# Side-chain choices in a minibinder for the UPF0250 protein HMPREF9439_02806

The site on the bacterial UPF0250 protein HMPREF9439_02806 poses a problem of mixed chemistry. Aromatic and aliphatic side chains lie among lysines, a polar loop and exposed backbone groups. A binder has to cover nonpolar surface while compensating any polar group that it takes out of water.

Target sequence: MAEQDKKDLPEELPAPLLQFPCEFPMKVVGQRTDDFAQQIVAIIEKHAPDFNASEVEMKVSGKGNYLSLGFLVNATSQDMLDDLYRSLTAHPLVKFVL

Starting binder, a helical design of 72 residues: NIEKKTEEFLDLLETFLEILGEKIELVKELVKQGKKVMTKIINTLRKMKNATKAFIQSGEELEEYIKRELSN

Co-folded model of the target and the binder:
Amino acid sequence: MAEQDKKDLPEELPAPLLQFPCEFPMKVVGQRTDDFAQQIVAIIEKHAPDFNASEVEMKVSGKGNYLSLGFLVNATSQDMLDDLYRSLTAHPLVKFVL
Amino acid sequence: NIEKKTEEFLDLLETFLEILGEKIELVKELVKQGKKVMTKIINTLRKMKNATKAFIQSGEELEEYIKRELSN
């Protein structure tokens, strides 16, 4: 039985196109606060316990209002990736996740 | 004040467009690699859609803020 949730797609994807685990690059942009990066790393570690926080790339926006956090996550399933995205986008300081 | 909120939104827009451009280039590279990376392509496109929705919400919030300030 396929464990992947396909409700958001009009057609089922063939199994060879669902290639987990994979490293997935993500960027999280949010309010520039002293503890924003720490709060985001805590969310990532909850979903990916082996995550290495020292590899997060942090950039300040051109006018200084926002922080952008870039990282790779080892996505083990579509459900894991979707859960992580939902947790990140639910954070009150996060503006968007790409 | 309206000027500050507008600057903050434009700062976010510029950041969003920069990162979106990086994801577009990533998708172009992944397409060259073919079927073995289709999961990454699909998830990248889906996240581009979701981030655009979140950004549109930020614009709606600025619009509402301006309307309230002009009513005071």

Every verdict on binding here comes from a calculation on a predicted structure, and nothing is measured. Each candidate is made from the baseline, the best design so far, and compared with it.

## D11Y/K40H/N43V

In the binder's first helix, D11 hydrogen-bonds to target S61, N65 and the loop backbone around them. In the second, K40 contacts target C22 and E23, while N43 meets target F24, Q78 and L81.

The candidate is expected to be a much weaker binder. Y11 rests against the loop without those hydrogen bonds, and H40 and V43 also give up polar contacts. These losses probably add together, in unknown shares.

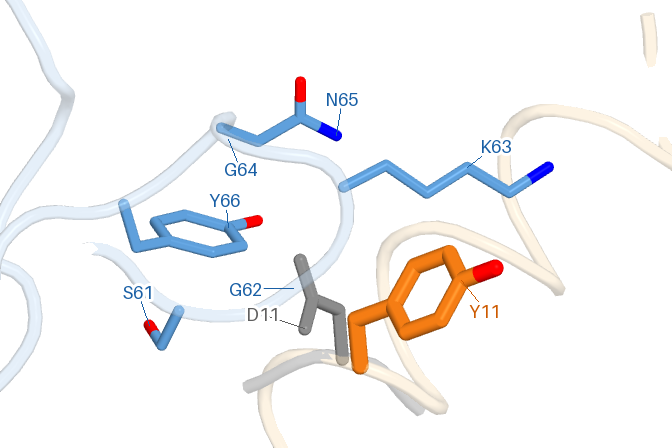
D11Y beside target residues S61 to Y66, with the old side chain gray, the new one orange and the target's residues blue. Here and below, any dashes link polar atoms that lie close in one sampled model; the text goes by what most predictions agree on, which may be fewer bonds.

## I19F

I19, in the first helix, lies against target K27, F96 and L98. The calculation disfavors phenylalanine here. The ring reaches target V29 and S68 but leaves L98, and some second-helix contacts disappear, which suggests that the extra bulk disturbs how the binder sits.

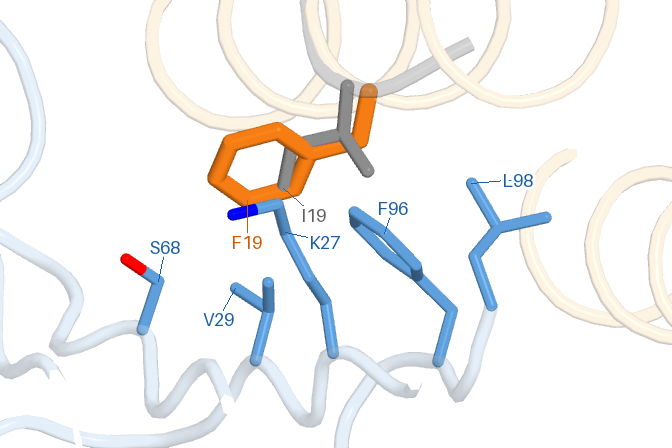
I19F among target K27, V29, S68, F96 and L98.

## L12W

L12, also in the first helix, sits among target Y66, K95 and F96. Tryptophan is expected to hurt badly. It touches the same residues, so the contacts do not explain the result; the indole may simply be too large.

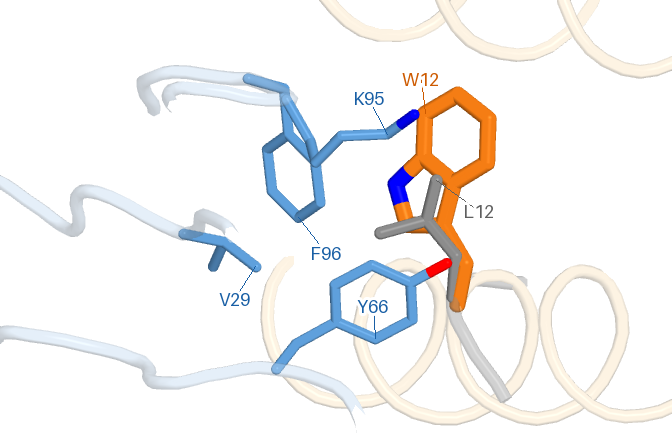
L12W with target V29, Y66, K95 and F96.

## K36N/A51I

K36, in the binder's loop, makes a backbone hydrogen bond to target Q19. A51, in the second helix, touches target F96 and L98.

The pair is expected to help and becomes the baseline. N36 has no lasting contact, while I51 meets the same partners as alanine. Fuller coverage of that nonpolar patch is plausible, although this comparison cannot separate the substitutions.

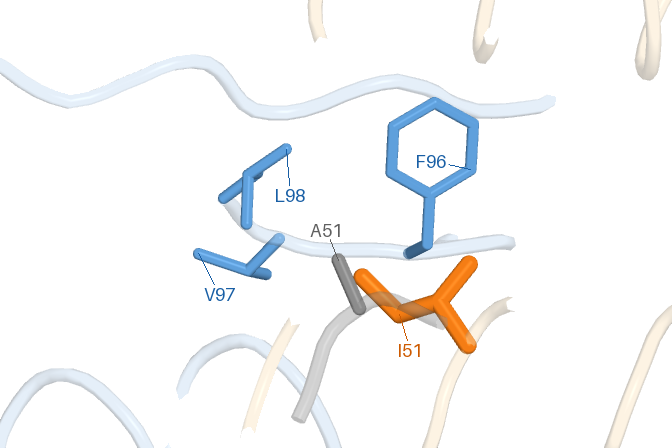
A51I beside target F96, V97 and L98.

## E7L/N43Q

In this baseline, first-helix E7 leans on target K63, and N43 only grazes target Q78. A weaker binder is expected. The binder shifts, L7 finds no steady partner, and Q43 merely brushes target L18 and F24. Either removing an acid near lysine or lengthening the amide could be responsible.

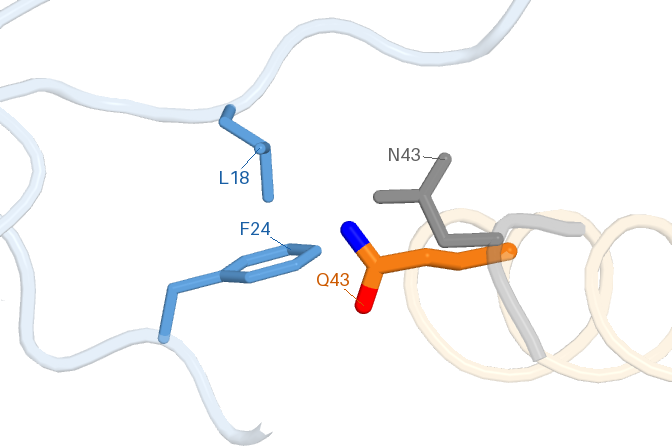
N43Q near target L18 and F24, with the old binder superimposed on the new pose.

## I51A

Binder I51 covers target F96 and L98. Returning it to alanine is disfavored. A51 keeps L98 but loses F96 in this model. Because the substitution stands alone, it supports the inference that isoleucine usefully fills space here.

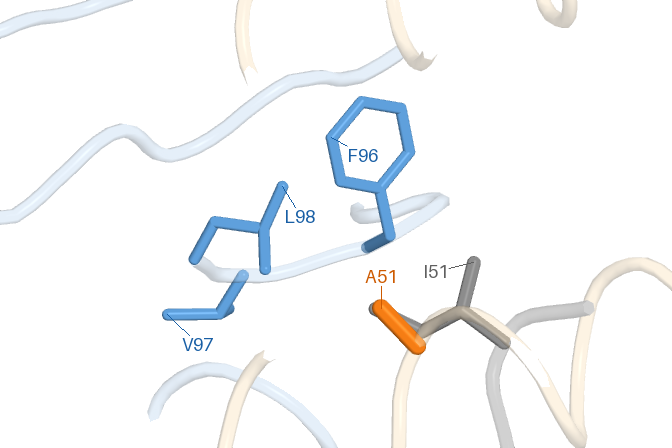
I51A beside target F96, V97 and L98.

## D11E/K35F

Binder D11 hydrogen-bonds along the target loop from S61 to N65, and K35, in the binder's loop, skims target L17. Together the substitutions are expected to hurt. E11 keeps most of the network but loses the backbone of target G62, and F35 has no stable contact. Side-chain length may matter as well as charge, though an exposed phenylalanine could share the blame.

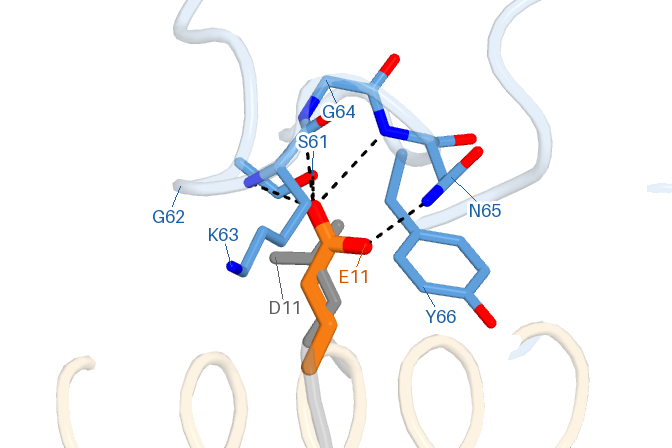
D11E at the target segment S61 to Y66.

## E7M/D11P/K23R

Binder E7 touches target K63, and D11 holds the surrounding loop. Farther along the first helix, K23 hydrogen-bonds to the backbone of target P25 and L98.

The calculation strongly disfavors this candidate and cannot place it reliably, so its contacts are unknown. Proline is a reasonable suspect, since it removes the carboxylate and tends to break helices.

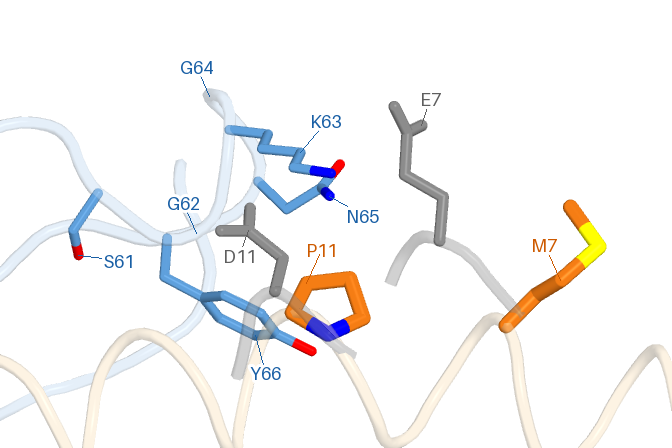
D11P and E7M with target residues S61 to Y66.

## D11A/E18Q/V37L

Binder D11 engages the target loop, first-helix E18 forms a salt bridge with target K59, and loop residue V37 has no regular partner. Much weaker binding is expected, and no trustworthy arrangement emerges. Removing two acids that face a lysine-bearing surface is a likely cause.

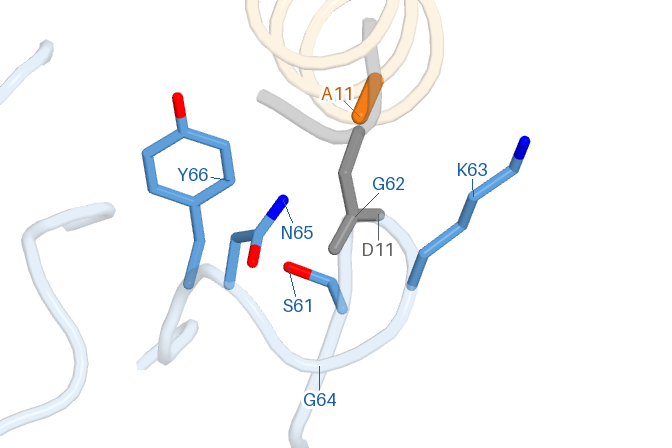
D11A with target residues S61 to Y66.

## D11N/L12W/T15S

Next to loop-binding D11, binder L12 contacts target Y66, K95 and F96, and T15 rests on target V29. This combination is expected to hurt greatly, and its placement is uncertain. L12W is already strongly disfavored alone, so the result says little about whether asparagine can replace aspartate.

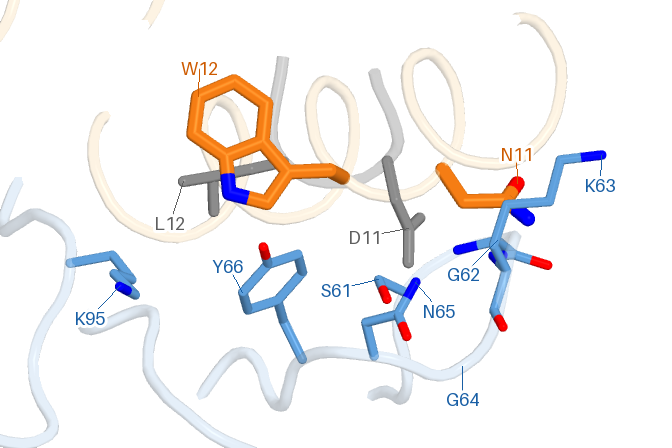
D11N and L12W near target S61 to Y66 and K95, with the variant superimposed on the earlier design's pose.

## L12A/E22D/L30F

Along the first helix, L12 meets target Y66, K95 and F96, E22 pairs with target K27, and L30 makes no steady contact. The candidate is disfavored. A12 no longer reaches F96, D22 loses the salt bridge, and F30 stays uninvolved. Both shortened side chains seem to fall short of their partners.

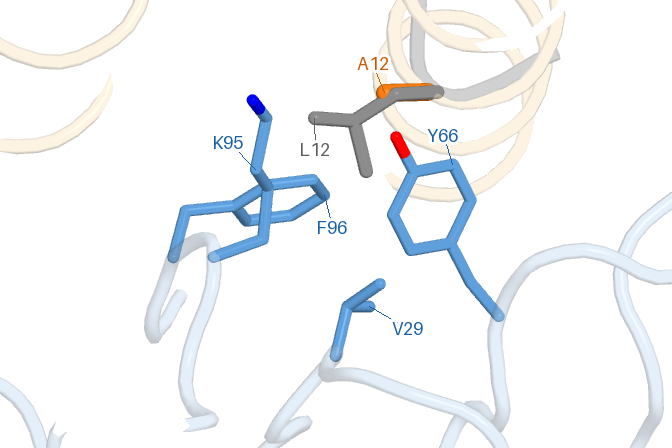
L12A with target V29, Y66, K95 and F96.

## N36K/K47M/I51A

Binder N36 has no lasting partner, second-helix K47 lies against target Y85, and I51 covers target F96 and L98.

This candidate is expected to be a stronger binder and is the new baseline. M47 extends into a pocket formed by target F24, M26, L81, Y85 and L98. The other two substitutions restore starting residues, so the gain over the start belongs to K47M. A long, flexible side chain that reaches farther into this pocket probably buries more nonpolar surface.

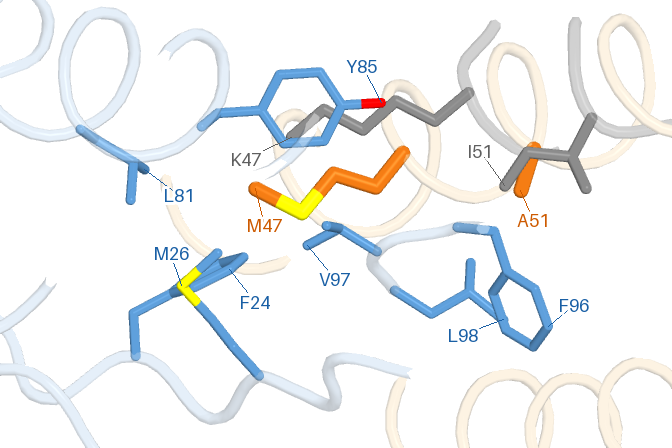
K47M and I51A with target F24, M26, L81, Y85 and F96 to L98.

## D11M

Binder D11 still hydrogen-bonds to target S61 and N65 and to the backbone of G62, K63 and N65. Methionine is expected to hurt. It touches G62 and K63 without hydrogen bonding. New links from binder E7 to target K63 and from binder T15 to target S61 apparently cannot replace the aspartate's network.

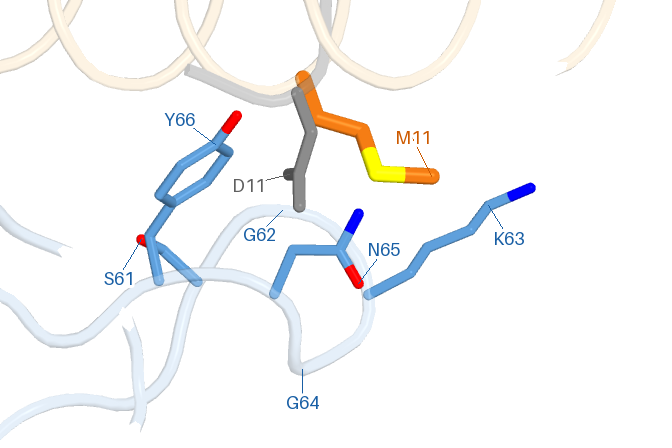
D11M at the target segment S61 to Y66.

## F55I

F55, in the second helix, contacts target F96. The calculation favors isoleucine, which joins M47 in the baseline. I55 keeps the F96 contact, and binder L20 now reaches target L98. The smaller side chain may let the helices settle more closely around this patch.

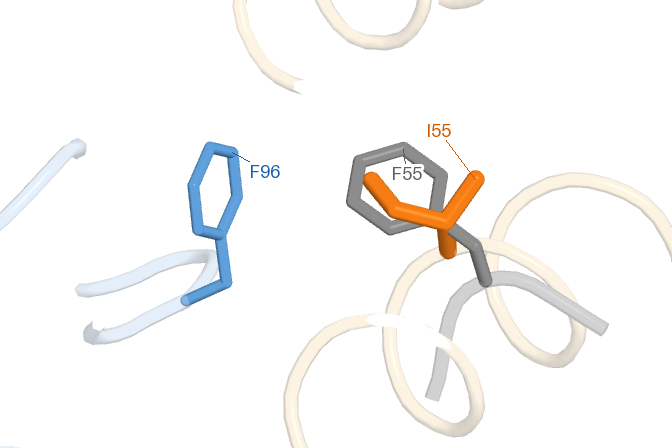
F55I beside target F96.

## L20V/E22M/M48Q

Binder L20 and M48 meet target L98 from different helices, while E22 forms its salt bridge with target K27. A far weaker binder is expected. V20 hardly reaches L98, M22 and Q48 lose steady contact, and binder K23 loses its hydrogen bond to L98. Uncovering that leucine and breaking the ion pair may both contribute.

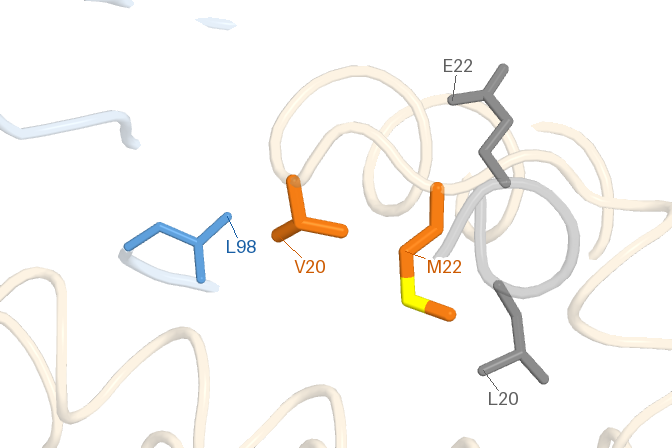
L20V and E22M with target L98, the old binder superimposed on the new pose.

## V37L/T44F

Binder V37 has no regular contact, and second-helix T44 just brushes target F24. The larger pair is disfavored. F44 lies against target F24 and P25, and L37 grazes target L17. However, the salt bridge to target K59 disappears, as do contacts made by binder L20 and K40, so local gains seem to cost fit elsewhere.

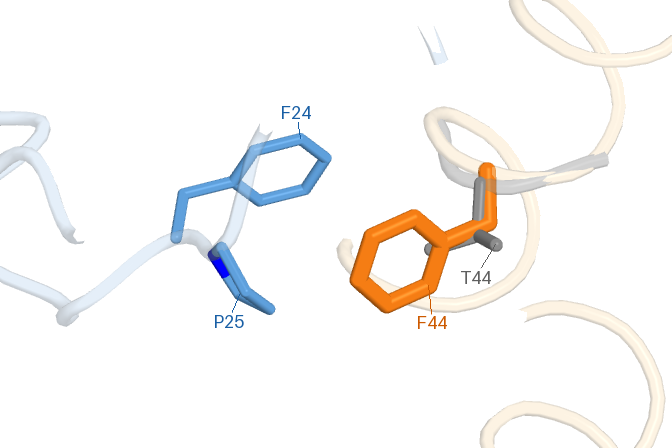
T44F beside target F24 and P25.

## K35P/M38I/M47R

Binder K35 and M38, where the loop enters the second helix, lack steady partners. M47 occupies the pocket beside target Y85.

The calculation finds little difference, and the baseline stays. R47 retains target M26, Y85 and L98 and hydrogen-bonds to the backbone of target P25. The backbones of P35 and I38 bond to target Q19. Arginine's long stem may stand in for methionine, although the other substitutions could mask a cost.

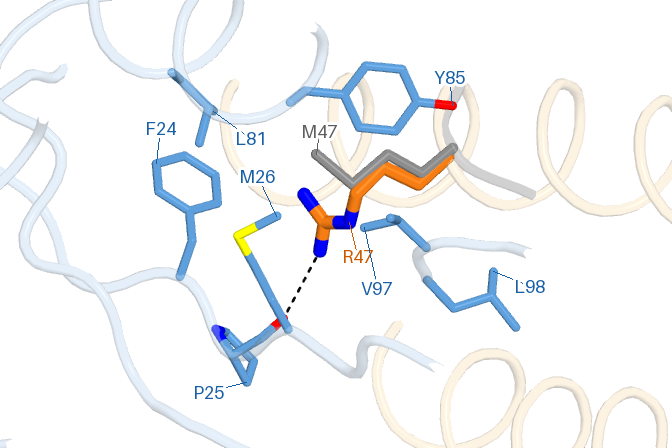
M47R among target F24, P25, M26, L81, Y85 and L98.

## T39F/A51L

In the second helix, T39 touches target F20, and A51 touches target F96 and L98. These substitutions are expected to hurt severely. F39 meets target L17 instead, L51 keeps its partners, and the binder shifts. Binder F16 and L20 lose target L98, and I19 loses target F96. Added bulk at either position may lever the first helix away.

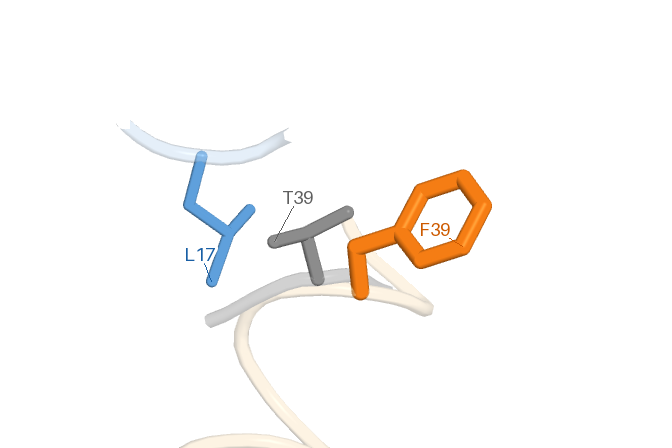
T39F near target L17, with the old binder superimposed on the new pose.

## The final design: K47M/F55I

The best design differs from the start by K47M/F55I. It is expected to be a much stronger binder, and its interface is predicted with confidence.

Final sequence: NIEKKTEEFLDLLETFLEILGEKIELVKELVKQGKKVMTKIINTLRMMKNATKAIIQSGEELEEYIKRELSN

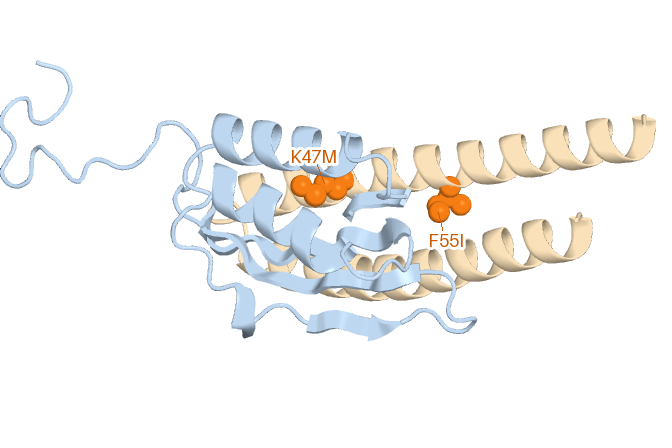
The final complex, with the target pale blue, the binder pale orange and the side chains changed by K47M/F55I as orange spheres.

## What this target wants

The predictions favor a closely fitted nonpolar surface around target F96 and L98, supplied by binder L12, F16, I19, L20, M48, A51 and I55. Medium aliphatic side chains are preferred to the aromatic ones tried at positions 12, 19 and 55. Isoleucine is favored over alanine at 51, but is untested alongside M47. Position 47 suits a long side chain that reaches target M26 and L98: methionine is favored over lysine, and arginine may be tolerated.

Around this core, the favored designs keep aspartate at binder position 11 to hydrogen-bond with the target's S61 to N65 loop. Binder E18 and E22 pair with target K59 and K27, while binder K23, K40 and N43 supply further hydrogen bonds, though none of these five is tested alone.

The calculations argue against replacing D11, against combinations that shorten side chains facing the core, and against bulky additions that win a local contact while loosening the rest of the interface.